Nanobody design against a Streptomyces DUF1843 domain-containing protein

Target, the DUF1843 domain-containing protein: MSVDTSAAHQPLYDPAIDGDAYVPPLDTAIRLARKALTDKATANIHDHTEMLKAAVTLELHLRALVAAFDKEASR

Starting nanobody, numbered sequentially along the chain: EVQLVESGGGLVQPGGSLTLSCAASGFTFRISVMAWYRQAPGKKRELVAFIKPDGSTYYMDSVKGRFTISRDNAKNSVYLQMNSLRAEDTAVYYCAAWKFLDGDDSWGQGTLVTVSS

Predicted structure:
Amino acid sequence: MSVDTSAAHQPLYDPAIDGDAYVPPLDTAIRLARKALTDKATANIHDHTEMLKAAVTLELHLRALVAAFDKEASR
Amino acid sequence: EVQLVESGGGLVQPGGSLTLSCAASGFTFRISVMAWYRQAPGKKRELVAFIKPDGSTYYMDSVKGRFTISRDNAKNSVYLQMNSLRAEDTAVYYCAAWKFLDGDDSWGQGTLVTVSS
Repeated sequence: MSVDTSAAHQPLYDPAIDGDAYVPPLDTAIRLARKALTDKATANIHDHTEMLKAAVTLELHLRALVAAFDKEASR
Repeated sequence: EVQLVESGGGLVQPGGSLTLSCAASGFTFRISVMAWYRQAPGKKRELVAFIKPDGSTYYMDSVKGRFTISRDNAKNSVYLQMNSLRAEDTAVYYCAAWKFLDGDDSWGQGTLVTVSS
């Protein structure tokens, strides 16, 4: 068994490896972010685990939305 | 089809170790948060640990220092190394994916870990 060292030193997204398949089109990123906001609207604010999952999940959607917007803006 | 297949559960004595594995397919593994949950009989399923795509990790307080979550993106696999096992760790352990772009959460079938003398 090996310990995956990618946690310490490798980026989440690498354009040379991941390509555009991991930065969605802007309209897709917006649609998924809206769904994520709706899905997390019912999270129990008093449940630490639900709030932690919501925060992590929404951060990933926000990062994708910013990346998709930046890509469109640089055209 | 999305699949998460856990393995590595079993019977172990207190103080022992086990490694759980979860093989994933049918979704974009490397951009998903991978998590382990557990559920003891009569109890609510609880989050044990997760690992983000950037490799950062989270552990519930009772397992910190004893459990290590890791992932291997080349093998589409996530692992849970469990050391210094205690009776309270007895549960069915579930692999889960918080899939970022590919829809709702996905769950494995679970693997039983029993810690008993």

All structures and binding effects here come from computation, not measurement.

1. Problem: What does F100W do in the binder's CDR3? Solution: Predicted binding is improved. F100 lies against the target's helical residues L60, H61 and A64. In a shifted pose, tryptophan keeps these, reaches target T57 and adds a backbone hydrogen bond with H61, while binder W98 also meets T57. The larger ring probably covers the helix better. F100W is carried forward.

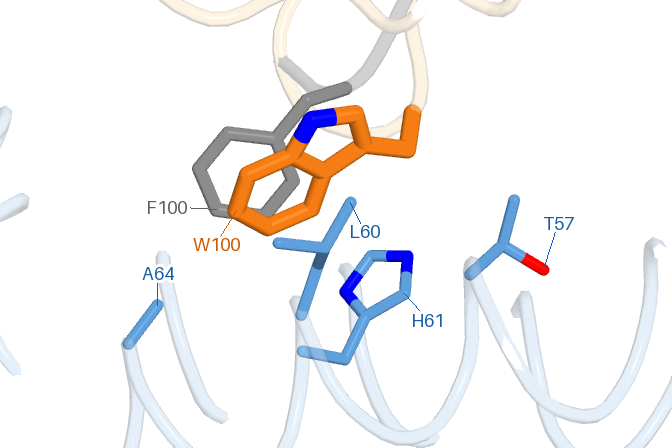
F100W, with the old binder overlaid on the new pose, shows the old side chain in gray, the new in orange and target T57, L60, H61 and A64 in blue. In every panel, a dashed line is a polar contact in that particular model; the description keeps to bonds found in a majority of the models.

2. Problem: How does W98E, also in CDR3, compare with the best design so far? Solution: It brings a large predicted loss. W98 rests on target K53, V56 and T57, whereas the glutamate variant cannot be placed reliably. A charged group is probably a poor substitute for that broad ring.

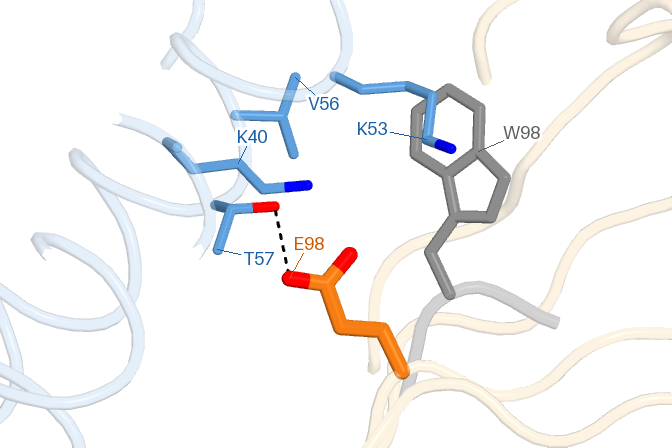
W98E is shown with target K40, K53, V56 and T57.

3. Problem: What follows from Y58D in CDR2? Solution: Predicted affinity decreases. Tyrosine leans on target L52, but aspartate finds no lasting partner, presumably being too short and polar to cover a leucine.

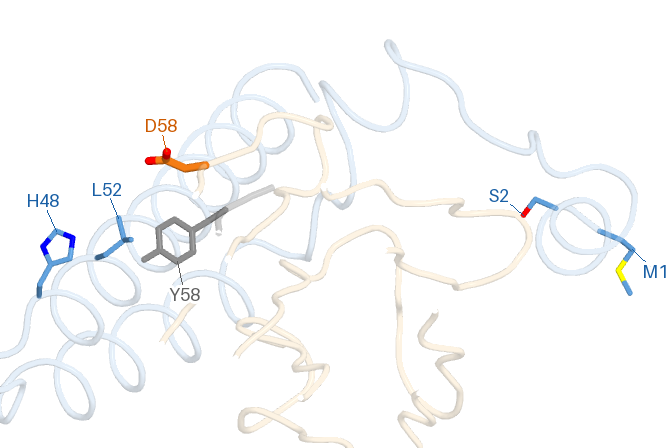
Y58D is shown with target M1, S2, H48 and L52.

4. Problem: What about I31R+W100F, pairing a CDR1 swap with a reversal in CDR3? Solution: The pair is predicted to bind far worse. Arginine retains isoleucine's contact with target Y22. Phenylalanine keeps target L60 and H61 but loses T57, A64 and the hydrogen bond, and binder W98 also leaves T57. The reversal plausibly contributes, though neither swap is isolated.

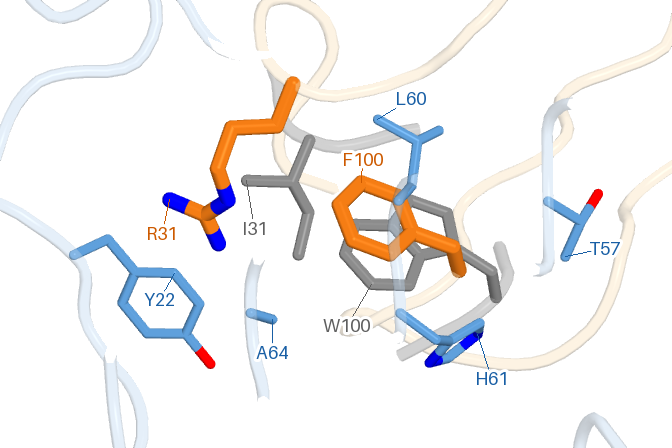
I31R+W100F appears with target Y22, T57, L60, H61 and A64.

5. Problem: How does the binder respond to Y58S+W98E? Solution: Predicted binding is greatly reduced. The rings that met target L52, K53, V56 and T57 are gone, and no dependable pose emerges. W98E alone behaves similarly, so the serine's effect is unknown.

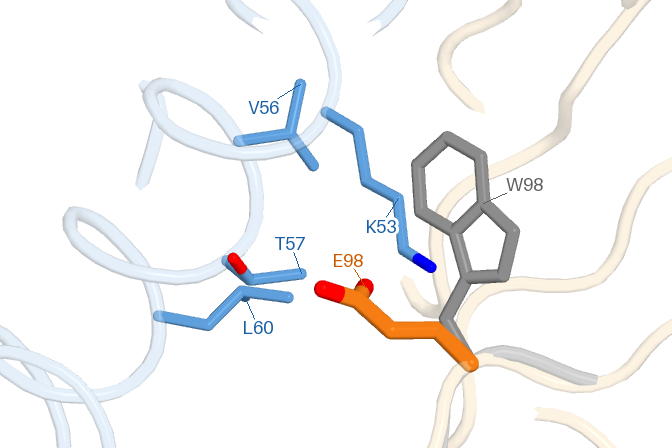
W98E, overlaid on the earlier pose, appears with target K53, V56, T57 and L60.

6. Problem: What does a positive charge do in CDR2, through Y58R? Solution: The swap is predicted to be deleterious. Arginine gives up target L52 and settles on nothing else. Since both charges fare poorly here, the missing aromatic ring is the likelier cause.

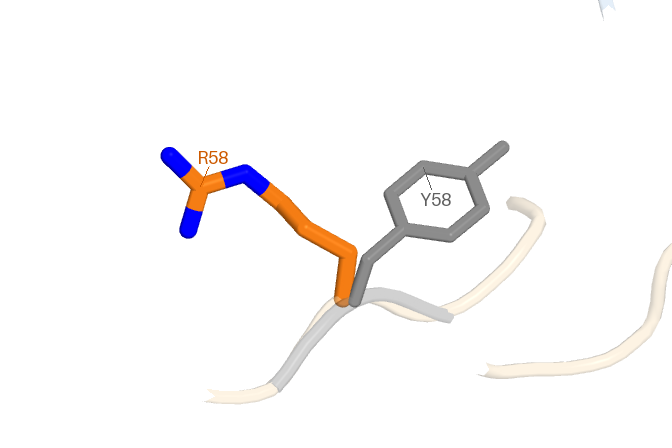
Y58R is overlaid in the new pose, with no target residue near enough to draw.

7. Problem: Where does D105Y in CDR3 lead? Solution: It leads to a predicted loss. Aspartate forms a salt bridge with target K53, while tyrosine lies along that lysine and hydrogen bonds to target K40. Binder W98 and W100 both lose target T57, and W100 loses A64. The new contacts apparently cannot repay these costs.

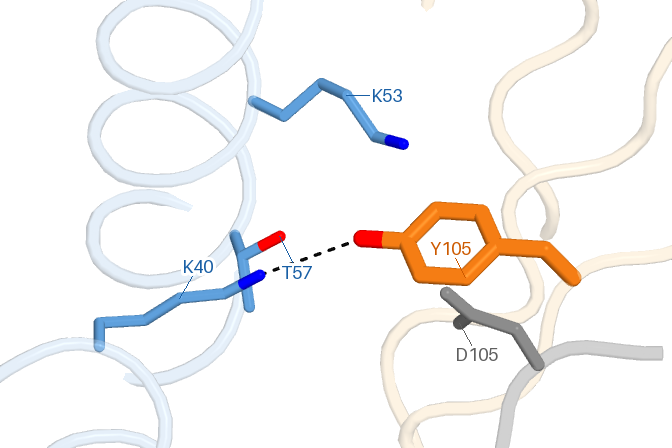
D105Y is shown with target K40, K53 and T57.

8. Problem: What is the effect of R30F in CDR1? Solution: Predicted binding is essentially unchanged. A hydrogen bond to the backbone of target D20 gives way to ring contact with target Y22, seemingly an even trade. R30 stays.

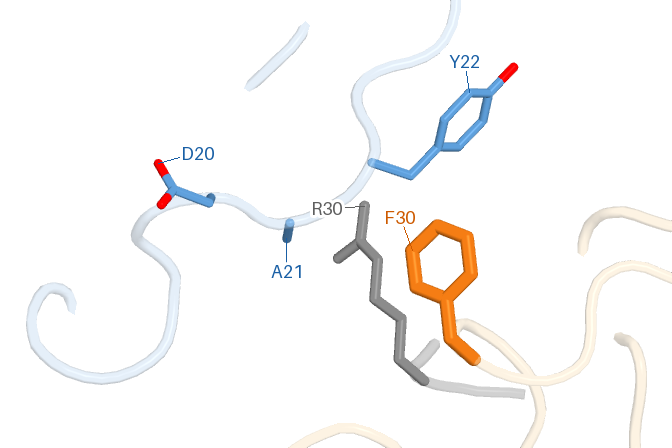
R30F appears beside target D20, A21 and Y22.

9. Problem: How does K52H+D54E fare in CDR2? Solution: Predicted affinity decreases sharply. As the pose moves, position 52 exchanges contact with target V56 for a hydrogen bond to E59. Position 54, which only grazed target L12 and D18, now forms a salt bridge with R63. These reasonable-looking contacts do not explain the result.

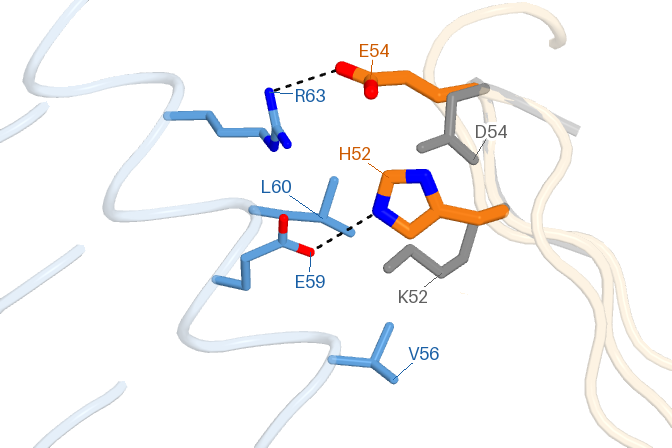
K52H+D54E is overlaid in the new pose with target V56, E59, L60 and R63.

10. Problem: What happens when D105N replaces an acid with its amide? Solution: The variant is predicted to bind worse. The salt bridge to target K53 fades to a glancing contact, the pose moves, and binder W98 leaves target T57. Because the side chains are similar in size, charge is probably what matters.

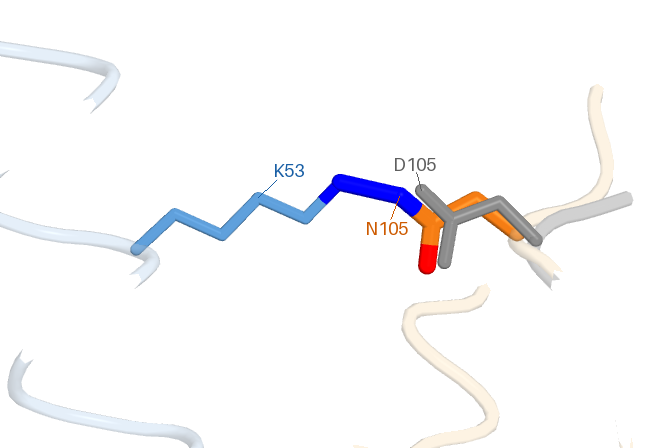
D105N is shown with target K53.

11. Problem: What comes of R30K+L101I, in CDR1 and CDR3? Solution: The pair is predicted to be neutral. Lysine merely brushes target D20, losing arginine's hydrogen bond, while isoleucine preserves leucine's contacts with target Y22 and L32. That hydrogen bond again looks dispensable, and neither swap is kept.

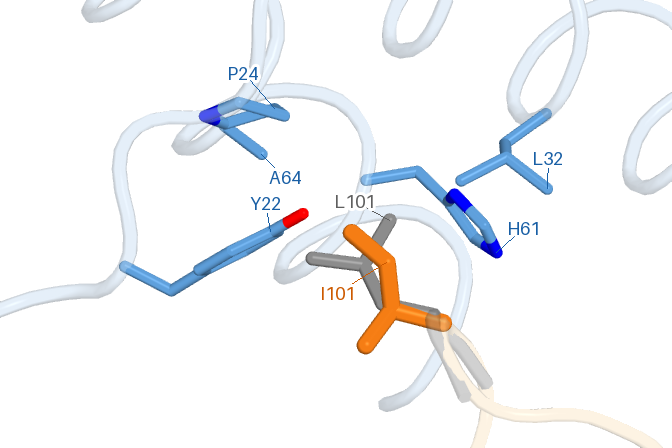
L101I appears with target Y22, P24, L32, H61 and A64.

12. Problem: How does R30Y+W98E perform? Solution: The predicted loss is large. The original residues reach target D20, K53, V56 and T57, but the variant's placement is too uncertain to assign contacts. W98E is the likely cause, since it does the same alone.

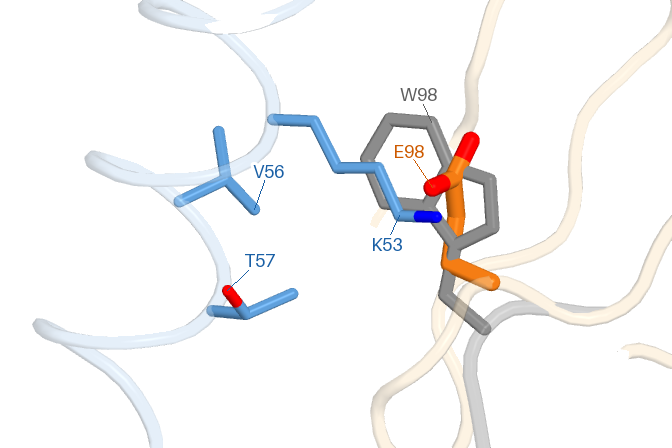
W98E, overlaid on the earlier pose, appears with target K53, V56 and T57.

13. Problem: What does the polar swap W100Q do? Solution: Predicted binding is reduced. Tryptophan spans target T57, L60, H61 and A64, whereas glutamine, in an altered pose, offers only a hydrogen bond to the L60 backbone. This surface seems to prefer a ring.

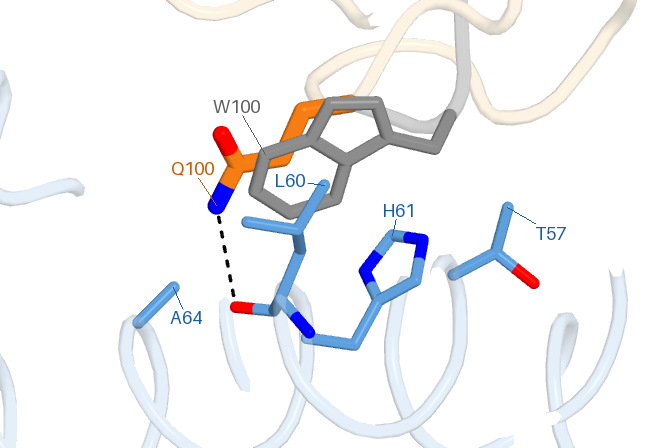
W100Q is shown with target T57, L60, H61 and A64.

14. Problem: What about I31D in CDR1? Solution: It is predicted to be deleterious. Isoleucine sits against target Y22, which aspartate hardly reaches, and binder W100 loses its backbone hydrogen bond with target H61. A short acid probably offers the tyrosine too little nonpolar surface.

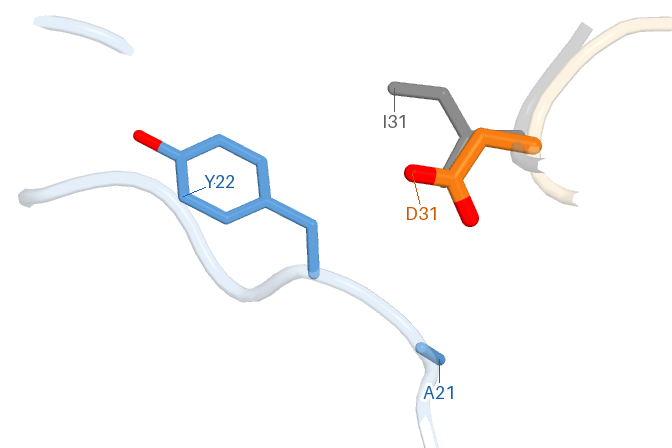
I31D appears beside target A21 and Y22.

15. Problem: How does W98L, exchanging one hydrophobic residue for another, turn out? Solution: Predicted affinity decreases greatly. Leucine keeps target K53 but not V56 or T57, and binder W100 also parts from T57. Together with W98E, this suggests that tryptophan's size and flat shape matter beyond hydrophobicity.

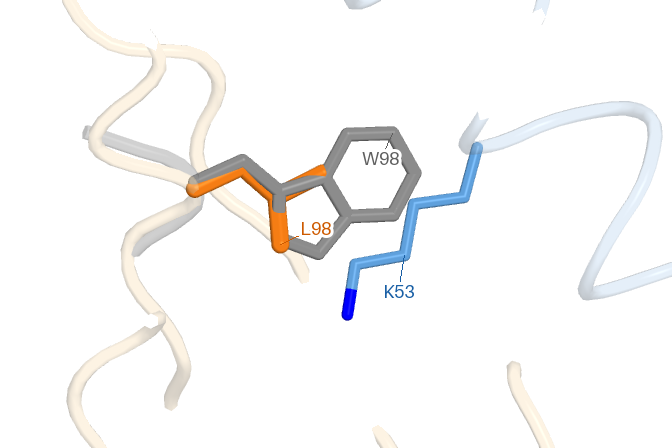
W98L is overlaid in the new pose with target K53.

16. Problem: What results from D54S+S56N in CDR2? Solution: The result is a predicted gain. Previously D54 only skimmed target L12 and D18, and S56 had no consistent partner. In a shifted pose, both new residues nestle against target I17 and D18 and hydrogen bond to D18. Binder K52 leaves target V56 for a salt bridge with D18 and a hydrogen bond to the L12 backbone, while binder T57 gains a backbone hydrogen bond with target Q10. Removing a negative charge may let this acidic target loop approach, but neither swap can be credited alone. Both are carried forward.

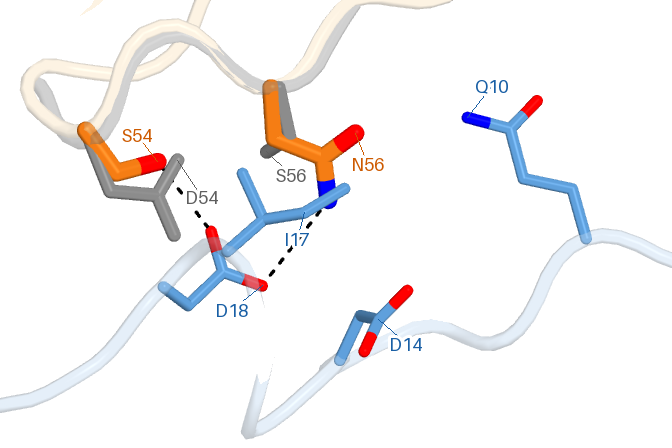
D54S+S56N is overlaid in the new pose with target Q10, D14, I17 and D18.

17. Problem: How does R30Y+D105L compare with the updated best design so far? Solution: It is predicted to bind worse. Position 30 stays at the fringe of target Y22, while leucine cannot maintain the salt bridge to target K53. Binder W100 gains target Y22 and P24 but loses L60, and binder M60 and W98 lose target T49 and T57, respectively. The missing charge is the likely cause, as with D105Y and D105N.

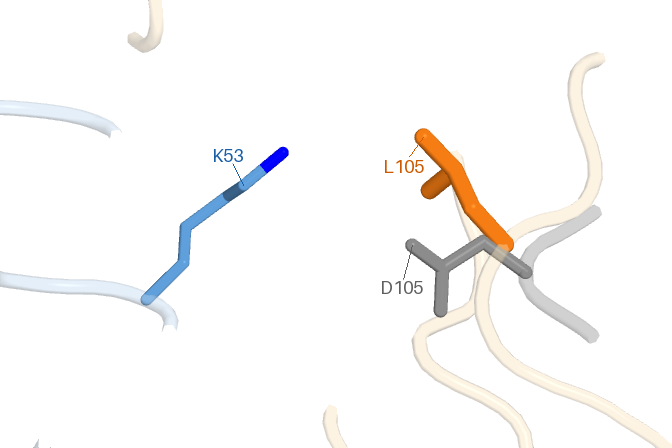
D105L is shown with target K53.

18. Problem: What does W100Y do in CDR3? Solution: Predicted affinity increases. Tyrosine keeps target H61 and A64, gives up L60 and the backbone hydrogen bond, and reaches Y22, P24 and L32. Binder Y58 moves from target L52 to Q10 and hydrogen bonds to the backbones of P11 and L12. Binder W98 loses target T57, and binder L101 loses target Y22. Closer engagement of the target's loop residues may outweigh these losses, and W100Y is kept.

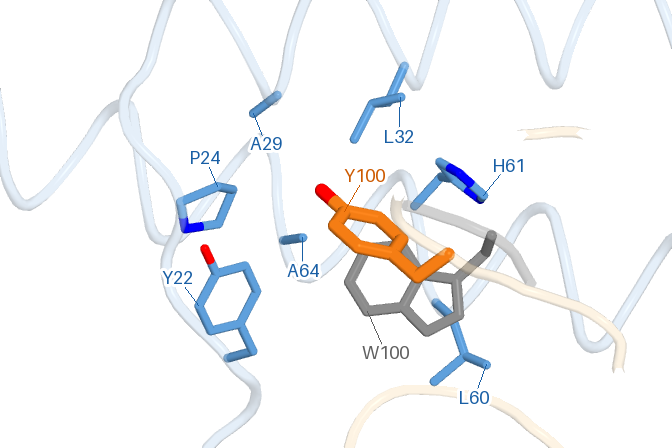
W100Y appears with target Y22, P24, L32, L60, H61 and A64.

The best design overall carries D54S+S56N+F100Y relative to the start and is predicted to bind far better, with a confidently modelled interface: EVQLVESGGGLVQPGGSLTLSCAASGFTFRISVMAWYRQAPGKKRELVAFIKPSGNTYYMDSVKGRFTISRDNAKNSVYLQMNSLRAEDTAVYYCAAWKYLDGDDSWGQGTLVTVSS

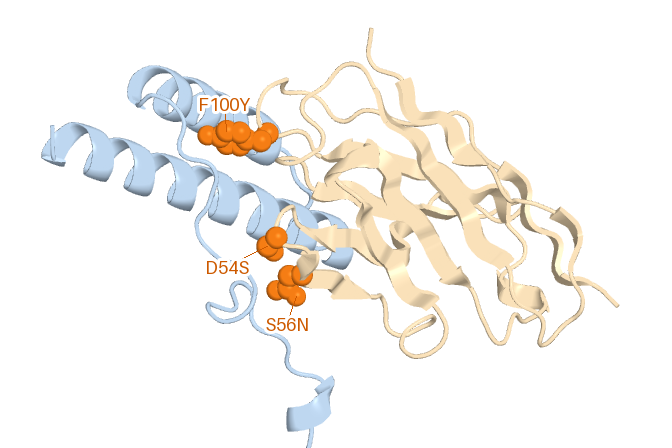
The final complex shows the target in pale blue and the binder in pale orange, with the side chains changed by D54S+S56N+F100Y as orange spheres.

What does this target want from a binder? In CDR3, the predictions favor tryptophan at 98 and aspartate at 105, both meeting target K53. Position 100 does best with an aromatic ring: tryptophan outperforms phenylalanine, and tyrosine, tried only after the CDR2 swaps, does better still while spanning the target's loop and helical residues.

In CDR2, they favor small, neutral hydrogen-bonding residues, S54 and N56 together, at target I17 and D18, with binder K52 supplying the opposite charge to D18 and binder Y58 reaching the loop backbone. In CDR1, nonpolar I31 suits target Y22, while position 30 appears tolerant. Binder L47, F50 and D104 also contact the target, but their preferences are untested.

The predictions argue against shrinking W98, removing the charge at 105, placing glutamine at 100, and introducing aspartate at 31 or either charge at 58. They also disfavor K52H+D54E, a reminder that a new salt bridge does not ensure a predicted gain.